How can a binder grip a surface where greasy leucines lie among charged side chains and exposed backbone? It has to cover the hydrocarbon while giving partners to the polar groups it shields from water. Here that surface is formed by helices and loops of a transcriptional regulator, and the binder is a nanobody.

Target sequence: MPEISRFLGIIITMYYNDHPPPHFHVRYNQQKAIIDIETLSILEGKLSSRVLALVLEWANLHTAELMDNWEKARLNSPLEKIEPLE

Starting nanobody: EVQLVESGGGVVQPGGSLRLSCAASGFTLSNGITYWYRQAAGIERELIAAITPNGGTNYVDSVKGRFTISRDNSENTMYLQMNSLRAEDTGLYYCARSLRTGPSGSFDLDENGSWGQGTLVTVSS

This is the structural model for those sequences.
């Protein structure tokens, strides 16, 4: 599972050939979530207040890069690292 | 000049409802993420809901299914509809915009600028 960013203990990953809608995975310790790239809404899982705010702020800065990586993953092309929040 | 003004708080019984408003001036709410925070006595402010530029919504587990964040772009106003209120929902409720400064993308809220007085919600049994 490719890691595409990491910041403040938060790990962002994206699977190849995953199901729509376009999304990314978040992990922080025992917290896990799947977040829709277009809306930035949690599709599955839950995050604490602080982790959620940090992820939303990061993802809002990088929505275009997240969508580009989703398209690369759908086409089995190598994913690009995205600049961390910090 | 940027301002966020919260209103709509009050005293309600458990199970009751309130609708909070956050009127924004000096910027457009839909250009960034905006948040509702609450602060109970003796606890630091915590995020409870967020709405994104594209209208996506997020909630912490303790309010999910009971609270609804929304935005009226024509009024440049964000709302928090609070249903099925509980005693633990008592606190000061603040709205906030995201201010990204510095290279790390840290929140850098002005000590005096990004937080108003809040609006008090009291849920008494």
């Amino acid at each position: 599972m490719p890691e595409i960013s990491r910041f403040l203990g938060i790990i962002i990953t994206m699977y190849y050939n995953d199901h729509p809608p376009p999304h990314f995975h978040v992990r922080y310790n025992q917290q896990k979530a799947i977040i829709d790239i277009e809306t930035l809404s949690i599709l599955e899982g839950k995050l604490s207040s602080r982790v959620l705010a940090l992820v939303l702020e990061w993802a809002n800065l990088h929505t275009a890069e997240l969508m580009d990586n989703w398209e690369k993953a759908r086409l089995n092309s190598p994913l690009e690292k995205i600049e961390p929040l910090e | 000049e940027v301002q966020l003004v919260e209103s709509g708080g009050g005293v309600v019984q458990p199970g009751g409802s309130l609708r909070l408003s956050c009127a924004a001036s000096g910027f457009t709410l839909s250009n960034g993420i905006t948040y509702w925070y609450r602060q109970a006595a003796g606890i630091e402010r915590e995020l409870i809901a967020a709405i994104t530029p594209n209208g996506g919504t997020n909630y912490v587990d303790s309010v999910k299914g009971r609270f609804t964040i929304s935005r009226d772009n024509s009024e440049n106003t964000m709302y928090l509809q609070m249903n099925s209120l509980r005693a633990e929902d008592t606190g000061l409720y603040y709205c906030a915009r995201s201010l990204r400064t510095g290279p790390s993308g840290s929140f850098d809220l002005d000590e005096n600028g990004s937080w108003g007085q809040g609006t008090l919600v009291t849920v008494s049994s």

All structures and binding outcomes here are computed, not measured. Residues are numbered sequentially along each chain, not by an antibody scheme. Each candidate is built on the running best, initially the starting nanobody.

The first candidate combines T52L and G56N in CDR2. Thr52 touches target Leu40 and hydrogen-bonds to the Thr39 backbone, while Gly56 grazes target Thr39 and Ser41. With both mutations present, predicted binding appears enhanced, and this becomes the running best. Leu52 rests on target Leu40, and Asn56 meets target Thr39 and bonds to the Glu38 backbone. CDR3 also gains packing, though CDR2 loses other hydrogen bonds. Either mutation could be responsible.

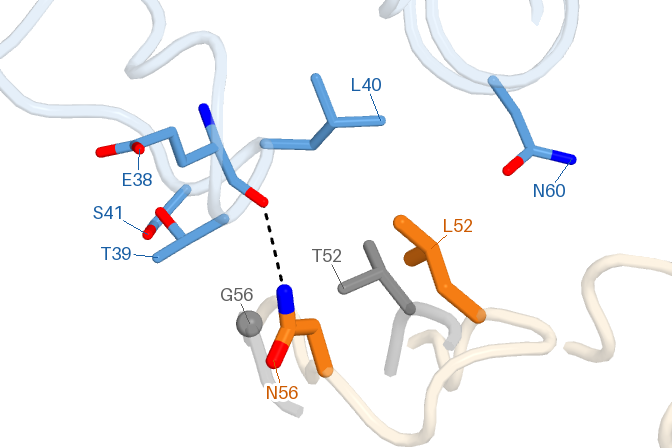
T52L and G56N, with old side chains in gray, new ones in orange, and target Glu38, Thr39, Leu40, Ser41 and Asn60 in blue. Only one of the repeated predictions is pictured each time, with dashes for its possible hydrogen bonds; the description keeps to bonds found in a majority of the models.

Next come Y35L in CDR1 and L99I in CDR3. Both original residues touch target Ala53 and hydrogen-bond to Glu57, and Leu99 also covers target Leu54. The paired change is predicted to hurt binding severely. No reliable bound arrangement emerges, so the missing tyrosine hydroxyl is only one possible cause.

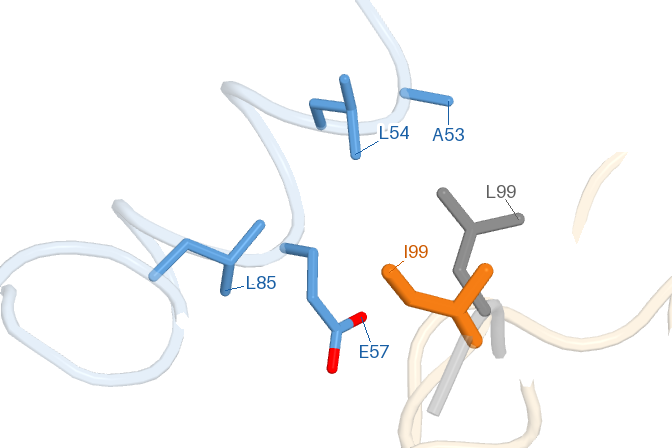
L99I beside target Ala53, Leu54, Glu57 and Leu85.

L52Y puts an aromatic ring in place of the CDR2 leucine lying against target Leu40. With L52Y, the design likely ranks far below the running best in predicted binding. The nanobody cannot be placed with confidence; perhaps the rigid ring is too bulky here.

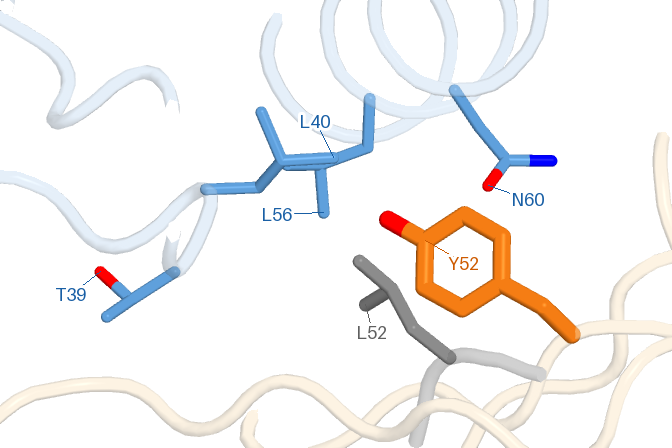
L52Y near target Thr39, Leu40, Leu56 and Asn60.

I33L moves the branch point of a CDR1 side chain that sits on target Leu56, Glu57 and Asn60. Following I33L, the target is expected to be bound far worse than by the running best. Leucine touches the same residues, so the contacts do not explain the drop.

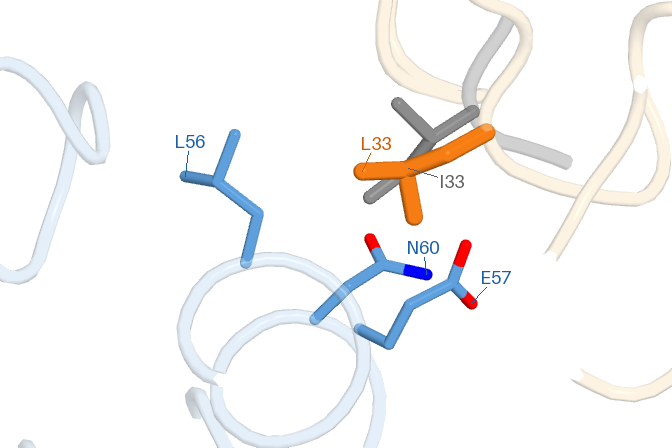
I33L against target Leu56, Glu57 and Asn60.

F107V shrinks a CDR3 residue that leans on target Glu57, Leu61 and Leu85. Following F107V, modelled binding is enhanced, and the mutation is kept. Val107 meets target Leu54 and Leu85 and forms a backbone-to-backbone hydrogen bond with Glu86. A smaller side chain may let the main chains approach each other.

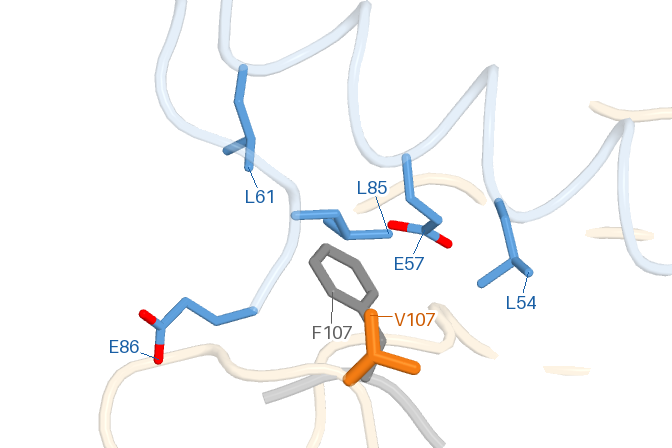
F107V among target Leu54, Glu57, Leu61, Leu85 and Glu86.

Another candidate pairs A50F in CDR2 with S98E in CDR3. Ala50 only brushes target Leu56, while Ser98 hydrogen-bonds to target Glu57. The computed outcome for engagement of the target is a large loss. Phe50 reaches target Leu52 and Ala53, and Glu98 forms a salt bridge with target Arg50, but the nanobody shifts and CDR2 loses its bonds to the target backbone. The new contacts apparently cannot repay that displacement.

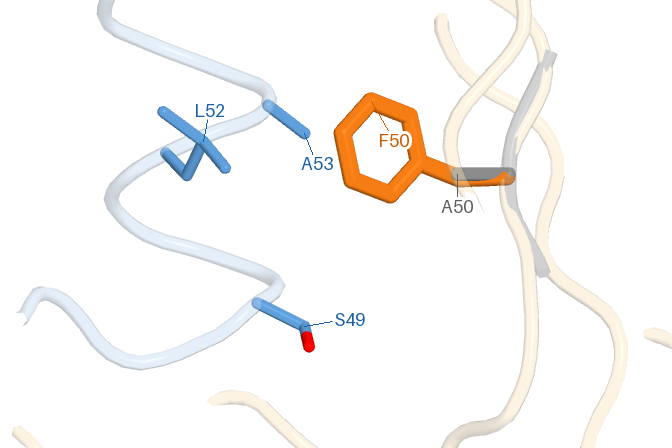
A50F near target Ser49, Leu52 and Ala53, with the old binder laid onto the new pose.

I33L now appears with R100L in CDR3. Ile33 contacts target Leu56, Glu57 and Asn60, and Arg100 lies along target Glu57 and Leu61. In the presence of both, predicted binding appears essentially unaffected, and neither is kept. The leucines retain those partners, while binder Gly105 and Ser106 take over from Val107 in bonding to target Glu86. Why I33L is tolerated now is unclear, since both R100L and F107V distinguish this candidate from the earlier one.

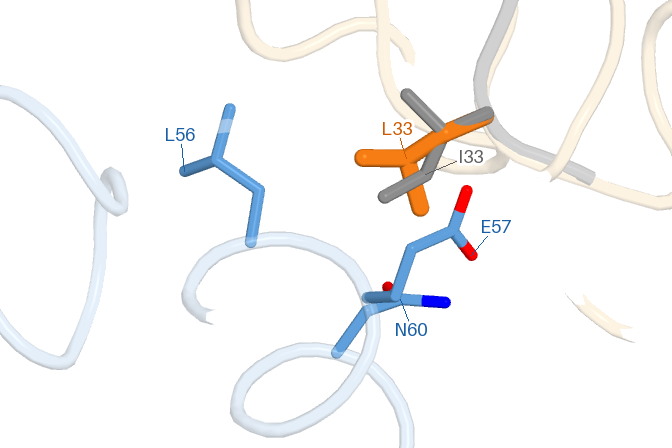
I33L in the paired candidate, with target Leu56, Glu57 and Asn60.

V107Y replaces the CDR3 valine that touches target Leu54 and Leu85 and bonds to the Glu86 backbone. The change is predicted to hurt binding. Tyr107 contacts target Glu57 and Leu85 but lacks the backbone bond, as phenylalanine did, suggesting that a ring here holds the chains apart.

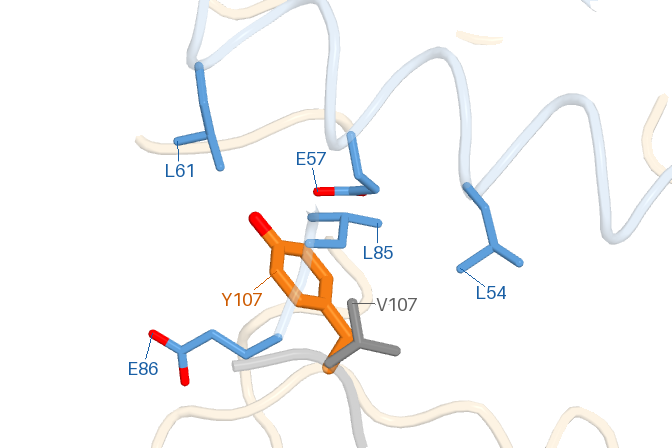
V107Y among target Leu54, Glu57, Leu61, Leu85 and Glu86.

N58V removes a CDR2 amide that bonds to the backbone of target Leu40 and touches Leu56. With N58V, the design likely ranks above the running best in predicted binding, and takes its place. Val58 nestles among target Leu40, Ile42 and Leu56. Covering this nonpolar patch seems worth more than the hydrogen bond it costs.

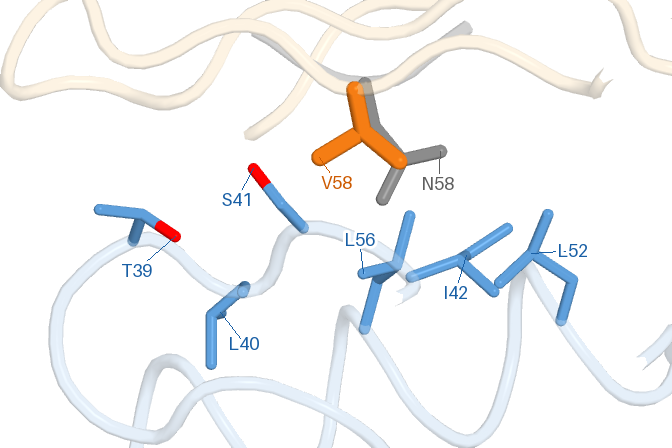
N58V facing target Leu40, Ile42, Leu56 and their neighbors.

A50H enlarges the CDR2 alanine that just reaches target Leu56. Following A50H, the target is expected to be bound much more weakly than by the running best. His50 presses on Leu56, but binder Leu47, Asn56 and Val58 all give up contacts. As with phenylalanine, bulk here may unseat the surrounding interface.

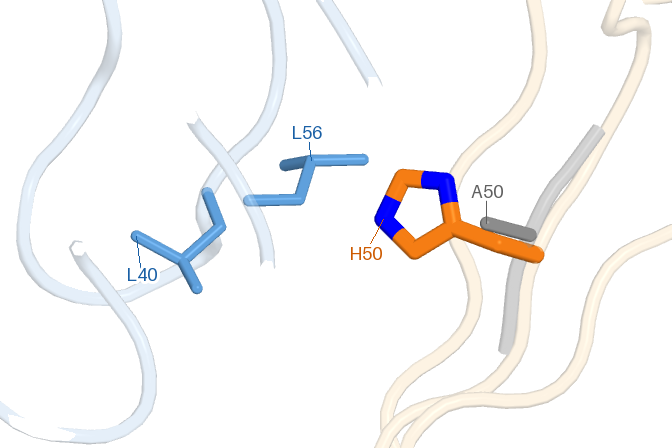
A50H beside target Leu40 and Leu56.

Y59W widens a CDR2 aromatic residue that has only glancing contact with target Ile42. Following Y59W, computed binding is reduced. Tryptophan makes no better contact, and binder Val58 loses its hold on Ile42, which may account for the decline.

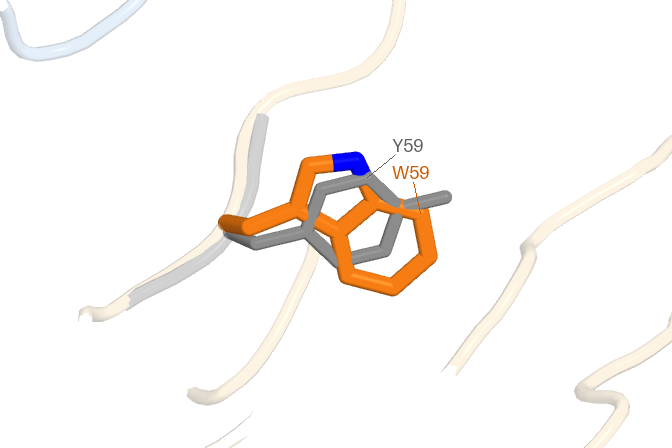
Y59W, with no target residue close enough to be drawn.

I33P places proline in CDR1, where isoleucine spans target Leu56, Glu57 and Asn60. The predicted outcome for engagement is a large loss. Pro33 keeps Glu57 and Asn60 but misses Leu56, and binder Val58 parts from target Ile42. Proline's short reach and constrained backbone could both contribute.

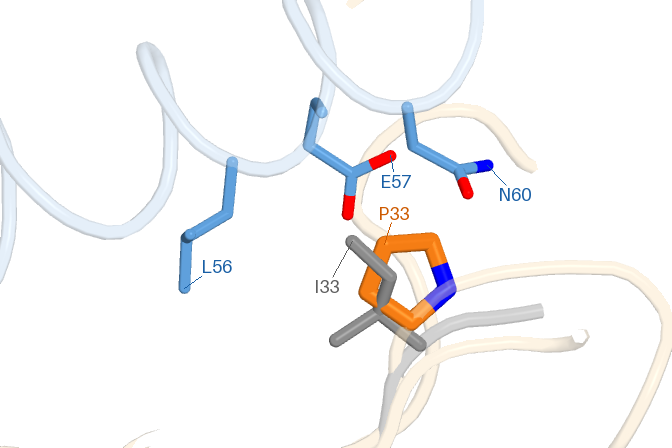
I33P against target Leu56, Glu57 and Asn60.

S106R adds positive charge to CDR3, where serine skims target Glu86. In the presence of S106R, modelled binding appears about the same, so serine stays. Arg106 lies against Glu86 without forming a salt bridge; opposite charges do not necessarily pair just because they are close.

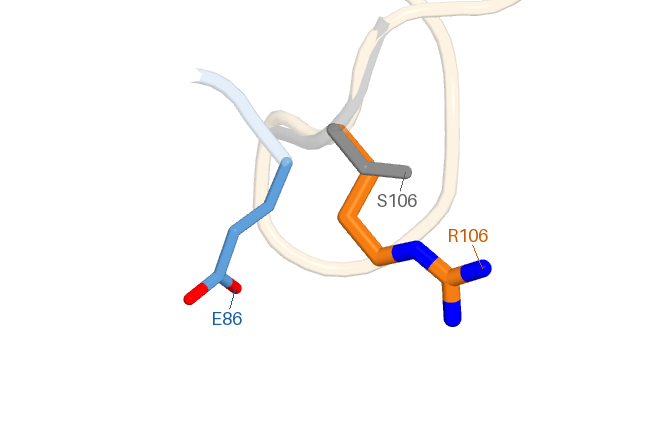
S106R next to target Glu86.

S98N swaps an amide for the CDR3 hydroxyl that bonds to target Glu57. The change is predicted to hurt binding. Asn98 hardly contacts Glu57, and the salt bridge from binder Glu111 to target Arg50 disappears. Polarity alone seems insufficient, since hydrogen bonds also depend on distance and angle.

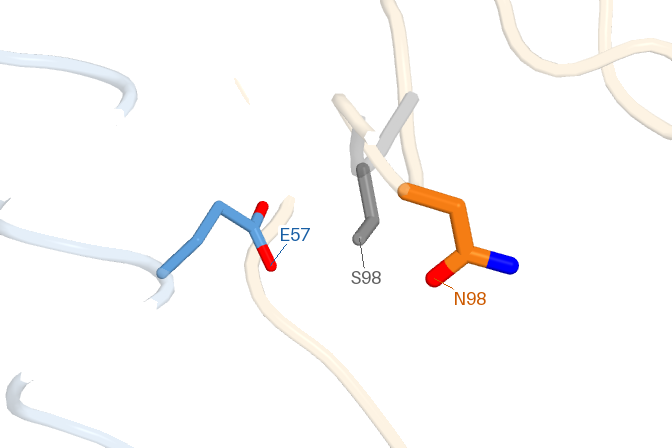
S98N next to target Glu57.

E111D shortens the CDR3 acid paired with target Arg50. With E111D, the design likely ranks alongside the running best in predicted binding, and is not adopted. Asp111 has no lasting target contact, suggesting that this salt bridge contributes little, as is common where water competes for the charges.

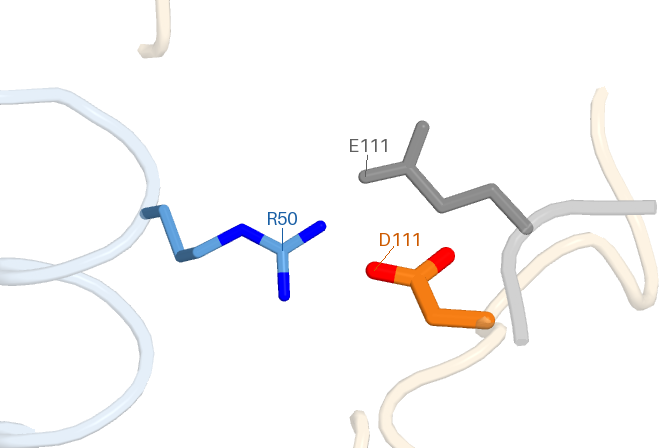
E111D near target Arg50.

L52M offers a flexible, unbranched chain in place of the CDR2 leucine on target Leu40. Following L52M, the target is expected to be bound about as well as by the running best, which keeps its leucine. Met52 touches target Leu40 and Leu56. The position seems to accept a pliable hydrophobic chain more readily than tyrosine's ring.

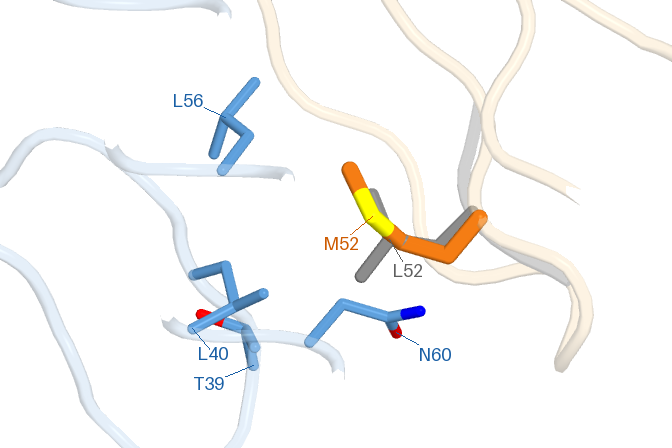
L52M near target Thr39, Leu40, Leu56 and Asn60.

V58Y enlarges the CDR2 valine seated among target Leu40, Ile42 and Leu56. Following V58Y, predicted binding is reduced. Tyr58 meets target Ser41, Leu52 and Leu56, while the binder's own Leu52 leaves target Leu40 and binder Asn56 loses its hydrogen bond. The ring probably fits the patch poorly and displaces CDR2.

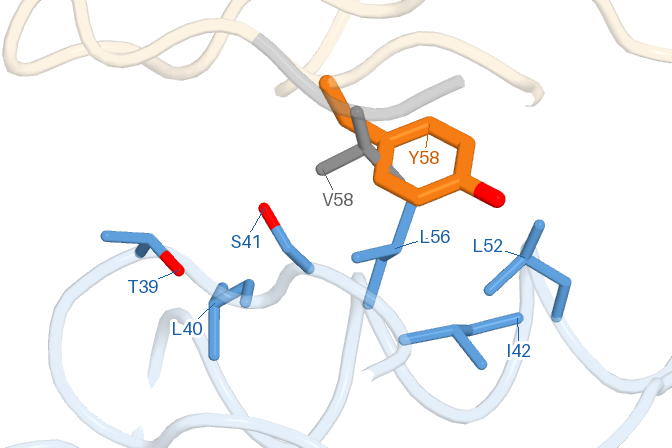
V58Y facing target Leu40, Ser41, Ile42, Leu52 and Leu56.

S98R puts a long, positive side chain where the CDR3 serine bonds to target Glu57. The computed outcome for engagement is a large loss. Despite its complementary charge, Arg98 scarcely meets Glu57; binder Leu99 comes off target Ala53 and Leu54, and binder Val58 off target Ile42. Every replacement tried here is larger than serine, so space may be the limit.

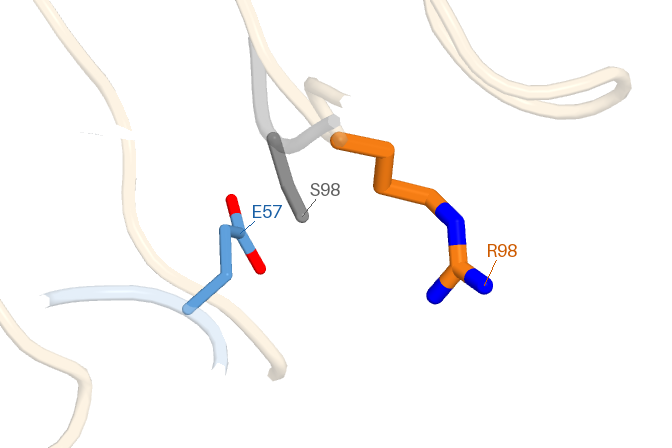
S98R next to target Glu57.

The best design overall carries T52L, G56N, N58V and F107V. It is predicted to bind far better than the starting nanobody, with a confidently modelled interface.

Final sequence: EVQLVESGGGVVQPGGSLRLSCAASGFTLSNGITYWYRQAAGIERELIAAILPNGNTVYVDSVKGRFTISRDNSENTMYLQMNSLRAEDTGLYYCARSLRTGPSGSVDLDENGSWGQGTLVTVSS

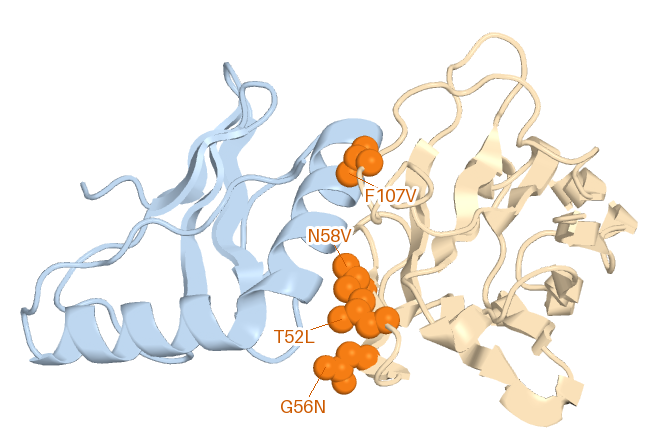
The whole final complex, with the target in pale blue, the binder in pale orange and side chains that differ from the start as orange spheres.

For this target, the predictions favor modestly sized hydrophobic side chains supported by well-placed hydrogen bonds. Along the target loop from Glu38 to Ile42, that means leucine or methionine at binder position 52 and valine at 58, with Asn56 bonding to the target backbone. On the target helix, binder Ile33, Leu99 and framework Leu47 supply packing, while Tyr35, Ser98 and the Leu99 backbone bond to target Glu57. At the target's C-terminus, a compact valine at binder position 107 suits backbone pairing with Glu86.

The predictions are largely indifferent to an added charge at binder position 106 or a shorter acid at 111. They argue against tyrosine at 52 or 58, aromatic rings at 107, tryptophan at 59, a lone change to leucine or proline at 33, and enlarging the small Ala50 or Ser98.